This site asks a binder to solve several chemical problems at once. One stretch of the target is greasy, lined with methionine, leucine and isoleucine. Beside it lies a cluster of arginines and lysines, and a few acids and an exposed tryptophan sit further along. A binder has to bury the greasy part, answer the charges, and do both with one compact fold.

The target is a biliverdin-producing heme oxygenase from Actinomycetota, a member of the enzyme family that opens the heme ring. The binder is a minibinder of 88 residues. Every structure here is a computer model, and every binding effect is a prediction read from those modelled interfaces, not a laboratory measurement.

Target sequence: MTTTEAVETPLALSEQIRQATWGDHGDAEKATYMDDLLAGKLNLAQYSVLKEQLWFVYNEIEEAANRFADDSAAQPFASVDWMSKLRRLPSLERDLDFMNPGWRGTIEPTPETQAYVARLREKASDWAPGWVAHHYTRYMGDLSGGQMIARLAWKLYDISPERGAEFYHFADIESPKAFREDYRDALDALPLDEEERLAMVAEVKAAYRLNTDMLANLNAYLPR

Starting binder: MVDAEDFSEEEQVEALRQAYFNGFSHPEFLDEVDPSDDEDWEELLEAALEFYVEYLRLGGDFEEWERMTLEERAEENRRLLREAKRRR

The two are predicted to dock like this:
Amino acid sequence: MTTTEAVETPLALSEQIRQATWGDHGDAEKATYMDDLLAGKLNLAQYSVLKEQLWFVYNEIEEAANRFADDSAAQPFASVDWMSKLRRLPSLERDLDFMNPGWRGTIEPTPETQAYVARLREKASDWAPGWVAHHYTRYMGDLSGGQMIARLAWKLYDISPERGAEFYHFADIESPKAFREDYRDALDALPLDEEERLAMVAEVKAAYRLNTDMLANLNAYLPR
Amino acid sequence: MVDAEDFSEEEQVEALRQAYFNGFSHPEFLDEVDPSDDEDWEELLEAALEFYVEYLRLGGDFEEWERMTLEERAEENRRLLREAKRRR
């Protein structure tokens, strides 16, 4: 929006998403687990629990990427170029190897994580705008507020990108800020009609609610 | 301008935690600051510490702050900045 404050033509998709989800982002960050994490009140095993649940989420999103490789409604998000830069699962797995050795045989999704995975299978497996909605919710968060979480976690839990905190380190993205600008431009270029745009925005809001529910219940599952 | 080294690790963490919940973690507010860049991070840390010190000096209560909405916090920040500029 420039000098004109009157009623305008339809908003760019990135702006529509931002406006529609403003309050939803804040709700997710108010979870008791997040407050404890950022206050340094967790031990490393408790910190690991969030990453363990996120493994199930990123596994679904990243496993689905190849199915969208030739779908114009998922480009450039599904491209080899973008996914090679954004993919978190390998880094997350190395972090889990450090924080919870043997994790593959012991972690289980909470009921809330199961609901999140079920939604991904329903809306982000064969429907490109749905997949992009969840892609946006995870990776744009990782490239923004996640960068603050990373710095705080380094201080609070004596971890680093080399040991336990690689998840937030995007080695092949020189400027997360510049990449987020490119991301918004890519959203705005998606060939979606009005009905598809509204459905995608609704799915972004659903993704935020799923994340909020997962975070809100994590404290029930923390090891001693 | 504050020097982060003059503050304990606990003070730095609390200041950053307050900045995080003050909305500085929201994508819109991070359009101008890149926490992954070392220079920007140092500036953010120093800004968080300046806010932390000034908020407490003006009688702020972080328990009340934590219950505020993002809009209420933004208005409180503007109020504190006006008061800080007035008093120098």

On the target, the greasy stretch includes Met34, Leu38, Met148, Ile149, Leu152 and Leu156. The basic cluster includes Arg151, Lys177, Arg180 and Arg184. Trp22 and His25 lie near Asp27 and Glu29. Each variant below is built on the parent sequence, meaning the best design so far. Before reading past each swap, try to guess its effect.

## Trp41 to Glu

The first swap is Trp41 to Glu, on the binder's helix 2. In the parent sequence, Trp41 lies against the target's Met148 and Arg151. The interaction between the target and the Trp41 to Glu variant is predicted to suffer badly, so the parent sequence stays as it is. The model cannot place Glu41 reliably. A likely reason is that a small charged side chain cannot replace the broad greasy surface that covered Met148, even with Arg151 close by.

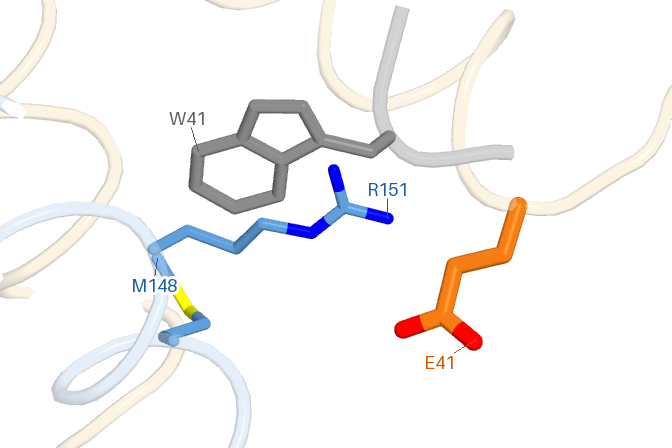
Trp41 to Glu, laid onto the earlier design's pose, with the old side chain in gray, the new one in orange, and the target's Met148 and Arg151 in blue. Throughout, dashed lines are the polar contacts of just the one model drawn; the text follows the consensus of the predictions, so the two can differ.

## Tyr20 to Trp

Tyr20, on helix 1, hydrogen-bonds to the target's Glu29 and also rests on Glu29, Leu38, Met148 and Ile149. The swap is Tyr20 to Trp. Computationally, this binder is predicted to bind comparably to the parent sequence, which is kept. Trp20 holds all four packing contacts and adds Gly145, but the hydrogen bond is gone. Perhaps the extra aromatic surface roughly pays for the lost polar contact.

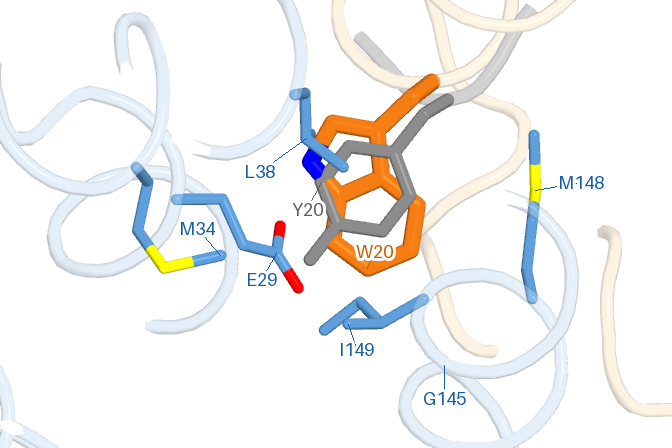
Tyr20 to Trp, shown with the target's Glu29, Met34, Leu38, Gly145, Met148 and Ile149.

## Gly23 to Leu

Gly23 sits in the loop after helix 1 and has no lasting contact with the target. The swap is Gly23 to Leu. The Leu23 form of the binder is predicted to grip the target less tightly, a plain loss, and the parent sequence stands. The new side chain has no dependable position in the model. Glycine allows backbone shapes that other residues resist, so leucine may disturb the loop, though the contacts alone do not show this.

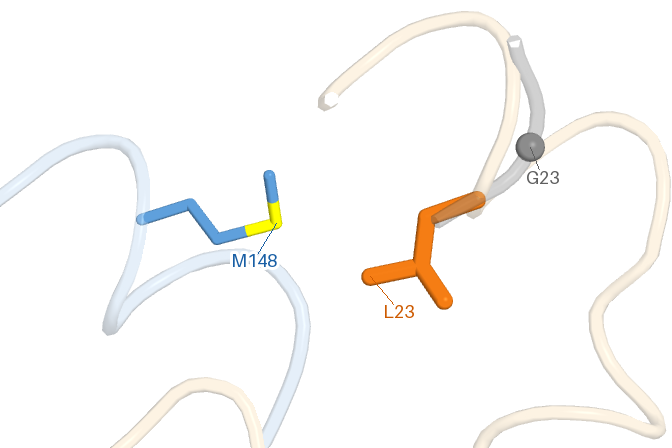
Gly23 to Leu, shown with the target's Met148.

## Ser36 to His

Ser36, near the end of the same long loop, touches the target's Gln147 and Pro176, and its backbone hydrogen-bonds to Arg151. The swap is Ser36 to His. The predicted affinity of this variant, set against the parent sequence, comes out plainly behind, and the swap is dropped. His36 is not placed with confidence. The likely problem is size: a ring must fit where a very small side chain sat.

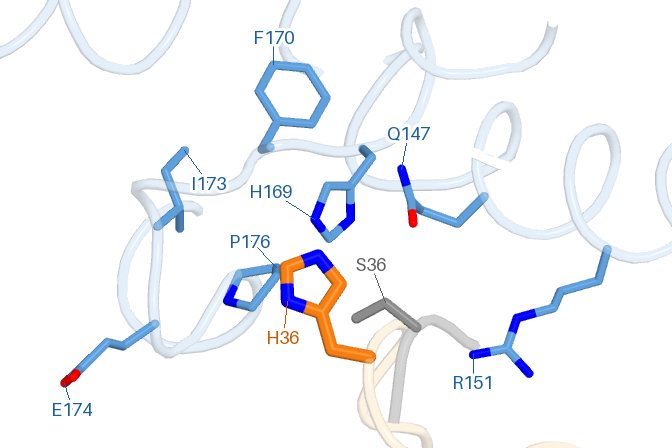
Ser36 to His, shown with the target's Gln147, Arg151, His169, Phe170, Ile173, Glu174 and Pro176.

## Glu28 to Trp

Glu28, in the loop, forms a salt bridge with the target's Arg18 and also touches Trp22. The swap is Glu28 to Trp, which gives up that charge pair. Per the model, it probably enhances recognition of the target, by a plain margin, and Trp28 joins the parent sequence. Trp28 still covers Arg18 and Trp22. Elsewhere, Phe21 reaches Met34, Asp34 reaches Pro176 and the backbone of Val33 hydrogen-bonds to Arg180, while the Ser36 backbone bond to Arg151 is lost. A wide aromatic surface probably suits the target's own tryptophan better than a carboxylate does.

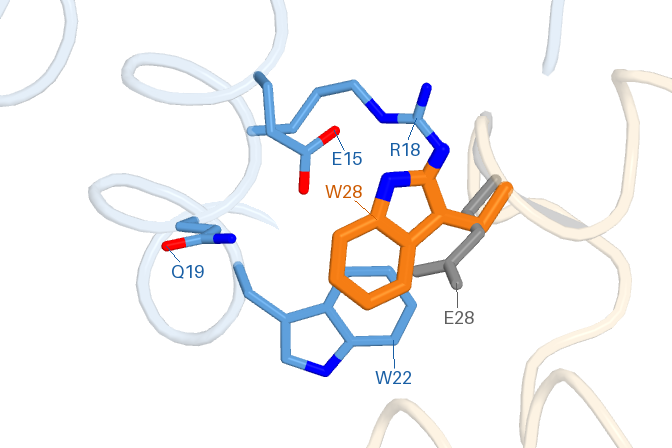
Glu28 to Trp, shown with the target's Glu15, Arg18, Gln19 and Trp22.

## Leu16 to Ile, Leu30 to Arg and Pro35 to Phe

Three swaps arrive together. Leu16, on helix 1, rests on the target's Leu152. Leu30, in the loop, touches Ser144 and hydrogen-bonds through its backbone to Arg180. Pro35 covers Gln147 and Met148, with a backbone hydrogen bond to Arg151. Where all three are made, this binder's predicted affinity slips a long way, and none is kept. Ile16 makes only slight contact with Met148 and Leu152, and Arg30 only grazes Arg180. Phe35 keeps Met148 and the backbone bond but loses Gln147. New contacts from Val13, Ser25 and Trp28 do not compensate. Setting arginine beside arginine is a plausible cost, but the three effects cannot be separated.

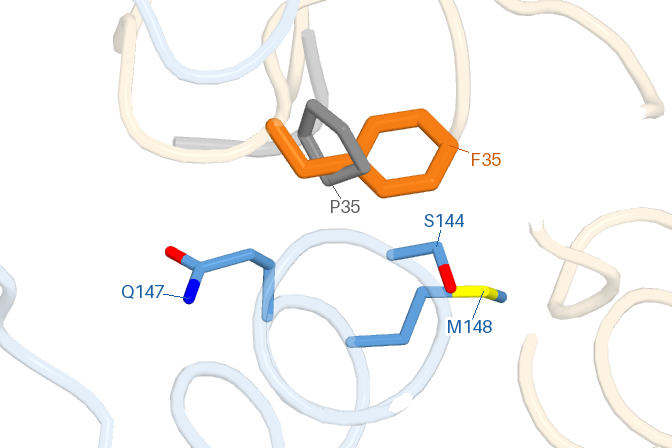
Pro35 to Phe, shown with the target's Ser144, Gln147 and Met148.

## Val33 to Glu

Val33 sits in the loop, where its backbone hydrogen-bonds to the target's Arg180. The swap is Val33 to Glu, which brings a negative charge toward a basic neighborhood. The interaction between the target and this variant is nonetheless predicted to suffer severely, and valine stays. The model gives Glu33 no reliable position. Perhaps this spot favors a compact, nonpolar side chain, and any attraction to the nearby bases does not cover the cost of a charge.

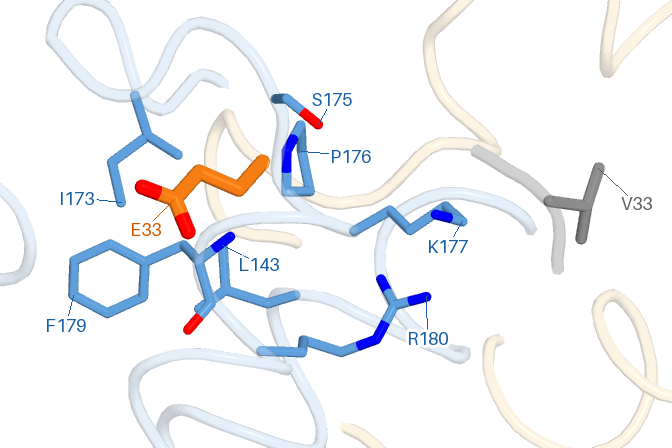
Val33 to Glu, laid onto the earlier design's pose, with the target's Leu143, Ile173, Ser175, Pro176, Lys177, Phe179 and Arg180.

## Glu32 to Tyr, Val33 to Tyr and Ser36 to Leu

This variant changes three loop residues at once. Glu32 lightly meets the target's Lys177, Val33 offers its backbone bond to Arg180, and Ser36 lightly meets Gln147, Arg151 and Pro176. Computationally, the binder carrying all three swaps is predicted to bind far less favorably than the parent sequence, which is unchanged. None of the new side chains is placed with confidence. Added bulk in a closely fitted loop is a reasonable suspect, but the variant cannot say which swap matters most.

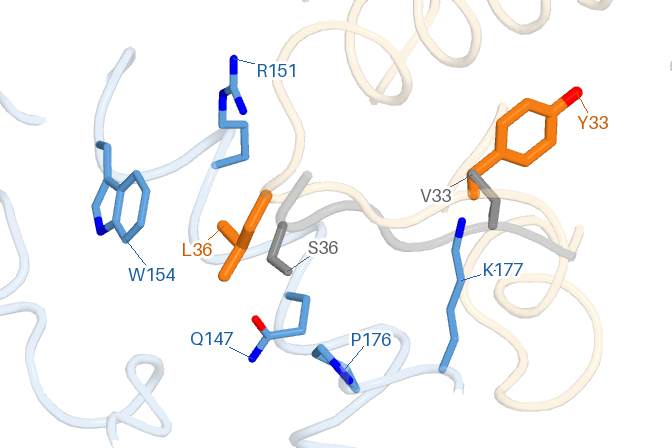
Ser36 to Leu and Val33 to Tyr, shown with the target's Gln147, Arg151, Trp154, Pro176 and Lys177.

## Arg17 to Ile

Arg17, on helix 1, forms a salt bridge with the target's Asp35 and lies along Leu38 and Ala39. The swap is Arg17 to Ile. The Ile17 form is predicted to grip the target less tightly, again a plain loss, and arginine is kept. Ile17 makes only light contact with Leu38 and Leu152. It is greasy enough for those neighbors, but it leaves Asp35 without its charge partner, which probably explains the drop.

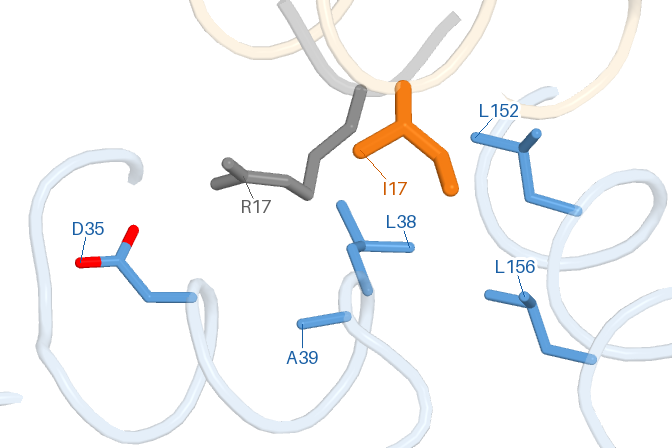
Arg17 to Ile, shown with the target's Asp35, Leu38, Ala39, Leu152 and Leu156.

## Glu43 to Ile

Glu43, on helix 2, has no lasting contact with the target. The swap is Glu43 to Ile. The predicted affinity of this variant, set against the parent sequence, comes out plainly ahead, so Ile43 is carried forward. Ile43 does not touch the target either. The one change at the interface is that the Ser36 backbone regains its hydrogen bond to Arg151. That hardly accounts for the gain, so the cause remains open.

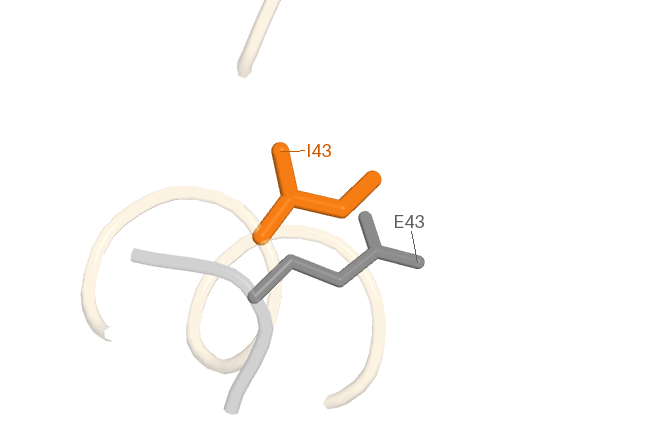
Glu43 to Ile, with no target residue close enough to be drawn.

## Trp65 to Leu

Trp65, on helix 3, also sits away from the target. The swap is Trp65 to Leu. Per the model, it probably leaves recognition of the target intact, and the parent sequence keeps its tryptophan. Leu65 makes no target contact itself, though Val13 now meets Leu156 and Glu71 meets Trp22. Those modest additions apparently change little overall.

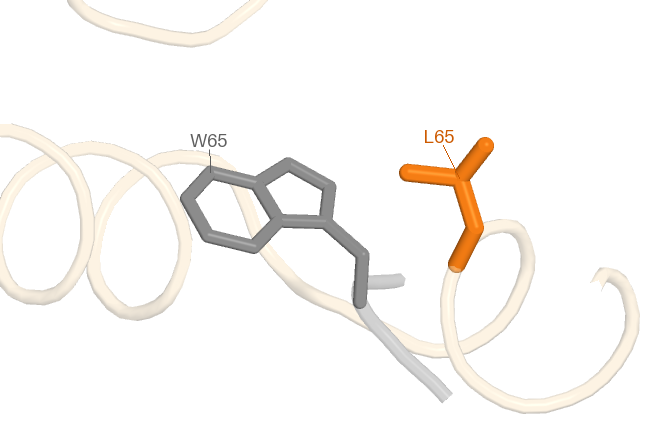
Trp65 to Leu, with no target residue close enough to be drawn.

## Val33 to Asp

Here is Val33 again, with its backbone bond to the target's Arg180. The swap is Val33 to Asp, an acid shorter than glutamate. Where it is made, this binder's predicted affinity falls steeply, and valine remains. Asp33 has no trustworthy placement. Since the shorter acid fares no better in kind than the longer one, the charge itself is a likely culprit.

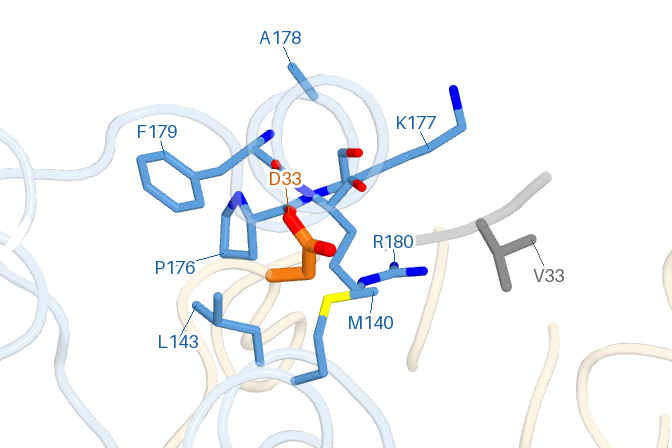
Val33 to Asp, laid onto the earlier design's pose, with the target's Met140, Leu143, Pro176, Lys177, Ala178, Phe179 and Arg180.

## Phe24 to Tyr, Trp65 to Leu and Leu70 to Phe

Phe24, in the loop, rests on the target's Met148. Trp65 touches nothing on the target. Leu70, on helix 4, rests on Trp22. All three are swapped together: Phe24 to Tyr, Trp65 to Leu and Leu70 to Phe. The interaction between the target and this variant is predicted to benefit, by a plain margin, and all three swaps enter the parent sequence. Tyr24 keeps Met148, and Phe70 covers both Trp22 and His25. Leu16 now reaches Met148, Val13 reaches Leu156 and Glu71 reaches Trp22. In exchange, Tyr20 and Phe21 let go of Glu29, and the Ser36 backbone bond is lost again. Trp65 to Leu alone was predicted to be neutral, so the gain probably depends on one or both of the aromatic swaps, but nothing here separates them.

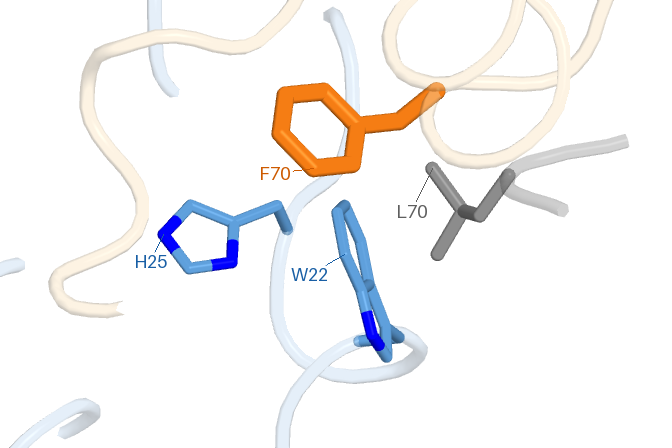
Leu70 to Phe, with the old binder laid onto the new pose, beside the target's Trp22 and His25.

## Tyr24 to Glu, Phe29 to Leu and Glu75 to His

Tyr24 covers the target's Met148, Phe29 in the loop covers Trp22, and Glu75 on helix 4 touches nothing on the target. The swaps are Tyr24 to Glu, Phe29 to Leu and Glu75 to His. Computationally, this binder is predicted to bind far less favorably than the parent sequence, which is retained. Glu24 makes a backbone hydrogen bond to His25 but sits near Glu29, a like charge. Leu29 and His75 hold no lasting target contact. Tyr20 regains Glu29 and Ser36 regains its backbone bond, yet Leu16 loses Met148. The loss of aromatic cover probably contributes, with no way to divide the blame.

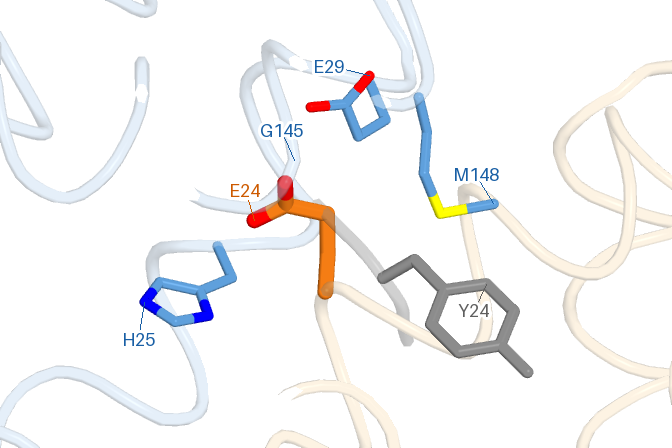
Tyr24 to Glu, shown with the target's His25, Glu29, Gly145 and Met148.

## Leu56 to Asp

Leu56, on helix 2, has no lasting target contact. The swap is Leu56 to Asp. The Asp56 form is predicted to grip the target less tightly, a plain loss, and leucine stays. Asp56 does not meet the target, and the only new contact is Phe21 on Glu29. The interface therefore does not explain the result. Possibly the charge upsets packing within the binder itself.

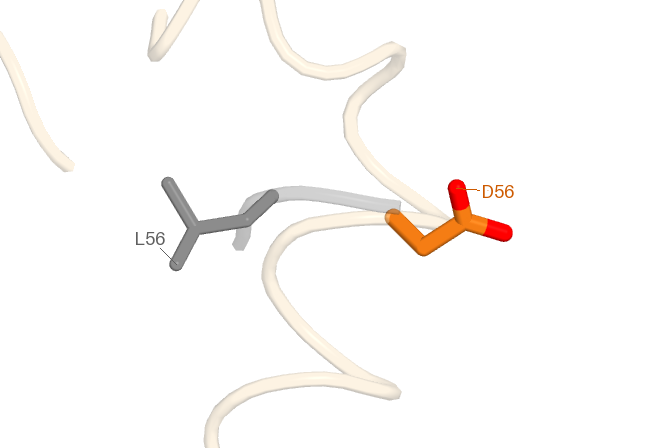
Leu56 to Asp, with no target residue close enough to be drawn.

## Ser36 to Lys

Ser36 now has only light contact with the target's Gln147, Arg151 and Pro176. The swap is Ser36 to Lys. The predicted affinity of this variant, set against the parent sequence, comes out plainly behind, and serine is kept. Yet the new contacts look appealing: the Lys36 side chain hydrogen-bonds to the backbone of Ile173 and rests on Pro176, while Glu9 gains a salt bridge with Lys155. A long side chain may still fit poorly here. New contacts do not guarantee a better prediction.

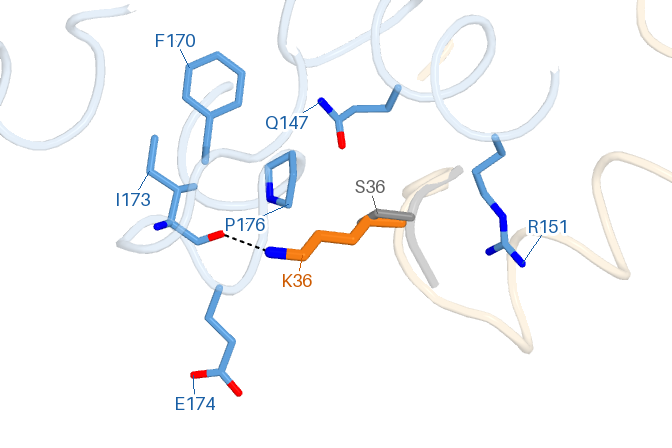
Ser36 to Lys, shown with the target's Gln147, Arg151, Phe170, Ile173, Glu174 and Pro176.

## Asp31 to Glu

Asp31, in the loop, forms a salt bridge with the target's Arg184. The swap is Asp31 to Glu, which keeps the charge and lengthens the side chain. Per the model, it probably leaves recognition of the target intact, and aspartate stays. Glu31 still lies against Arg184, though no salt bridge is seen. Phe21 meets Glu29 and the Ser36 backbone bond returns, while Phe70 loses His25. Keeping the negative charge near Arg184 may be what preserves the balance.

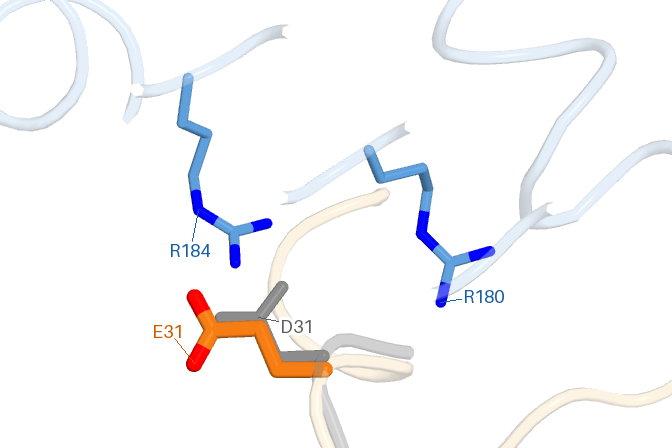
Asp31 to Glu, shown with the target's Arg180 and Arg184.

## Leu44 to Phe

Leu44, on helix 2, rests on the target's Met148. The swap is Leu44 to Phe, greasy for greasy. Where it is made, this binder's predicted affinity falls a long way, and leucine remains. Phe44 still touches Met148, so the listed contact does not explain the drop. The larger ring may simply crowd a spot shaped for leucine.

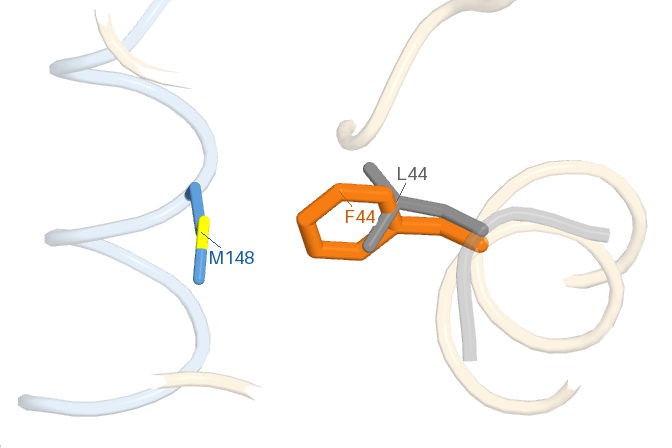
Leu44 to Phe, shown with the target's Met148.

## The design that results

The best design overall is the variant carrying Glu28 to Trp, Glu43 to Ile, Phe24 to Tyr, Trp65 to Leu and Leu70 to Phe. It is predicted to bind far better than the starting binder.

Final binder: MVDAEDFSEEEQVEALRQAYFNGYSHPWFLDEVDPSDDEDWEILLEAALEFYVEYLRLGGDFEELERMTFEERAEENRRLLREAKRRR

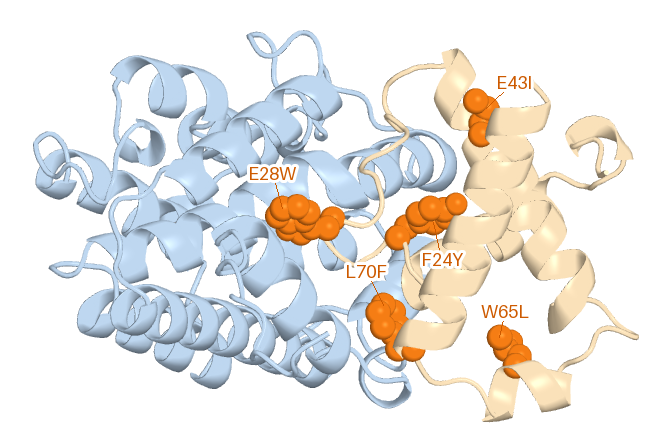
The whole final complex, with the target in pale blue, the binder in pale orange, and the side chains that differ from the start as orange spheres.

## What this target wants from a binder

The predictions favor greasy and aromatic cover over the target's Met148, supplied by Leu16, Tyr20, Tyr24, Trp41 and Leu44. Position 20 accepts either tyrosine or tryptophan, position 41 does not tolerate glutamate, and position 44 favors leucine over phenylalanine. Around the target's Trp22, aromatic side chains look well suited: Trp28 has direct support, while Phe70 and Phe29 were tested only alongside other swaps.

Charge belongs where it has a partner. Arg17 should stay to meet the target's Asp35, and an acid at position 31 suits Arg184. Asp38 pairs with Arg151, and Arg73 with Asp27, but neither was tested by a swap.

The loop needs restraint. Keep Val33, since both acids there are predicted to be very costly. Keep Ser36 small, since histidine and lysine each fare worse, and keep Gly23. Away from the interface, isoleucine at position 43 is favored and a charge at position 56 is not, a reminder that residues that never touch the target can still shift the prediction.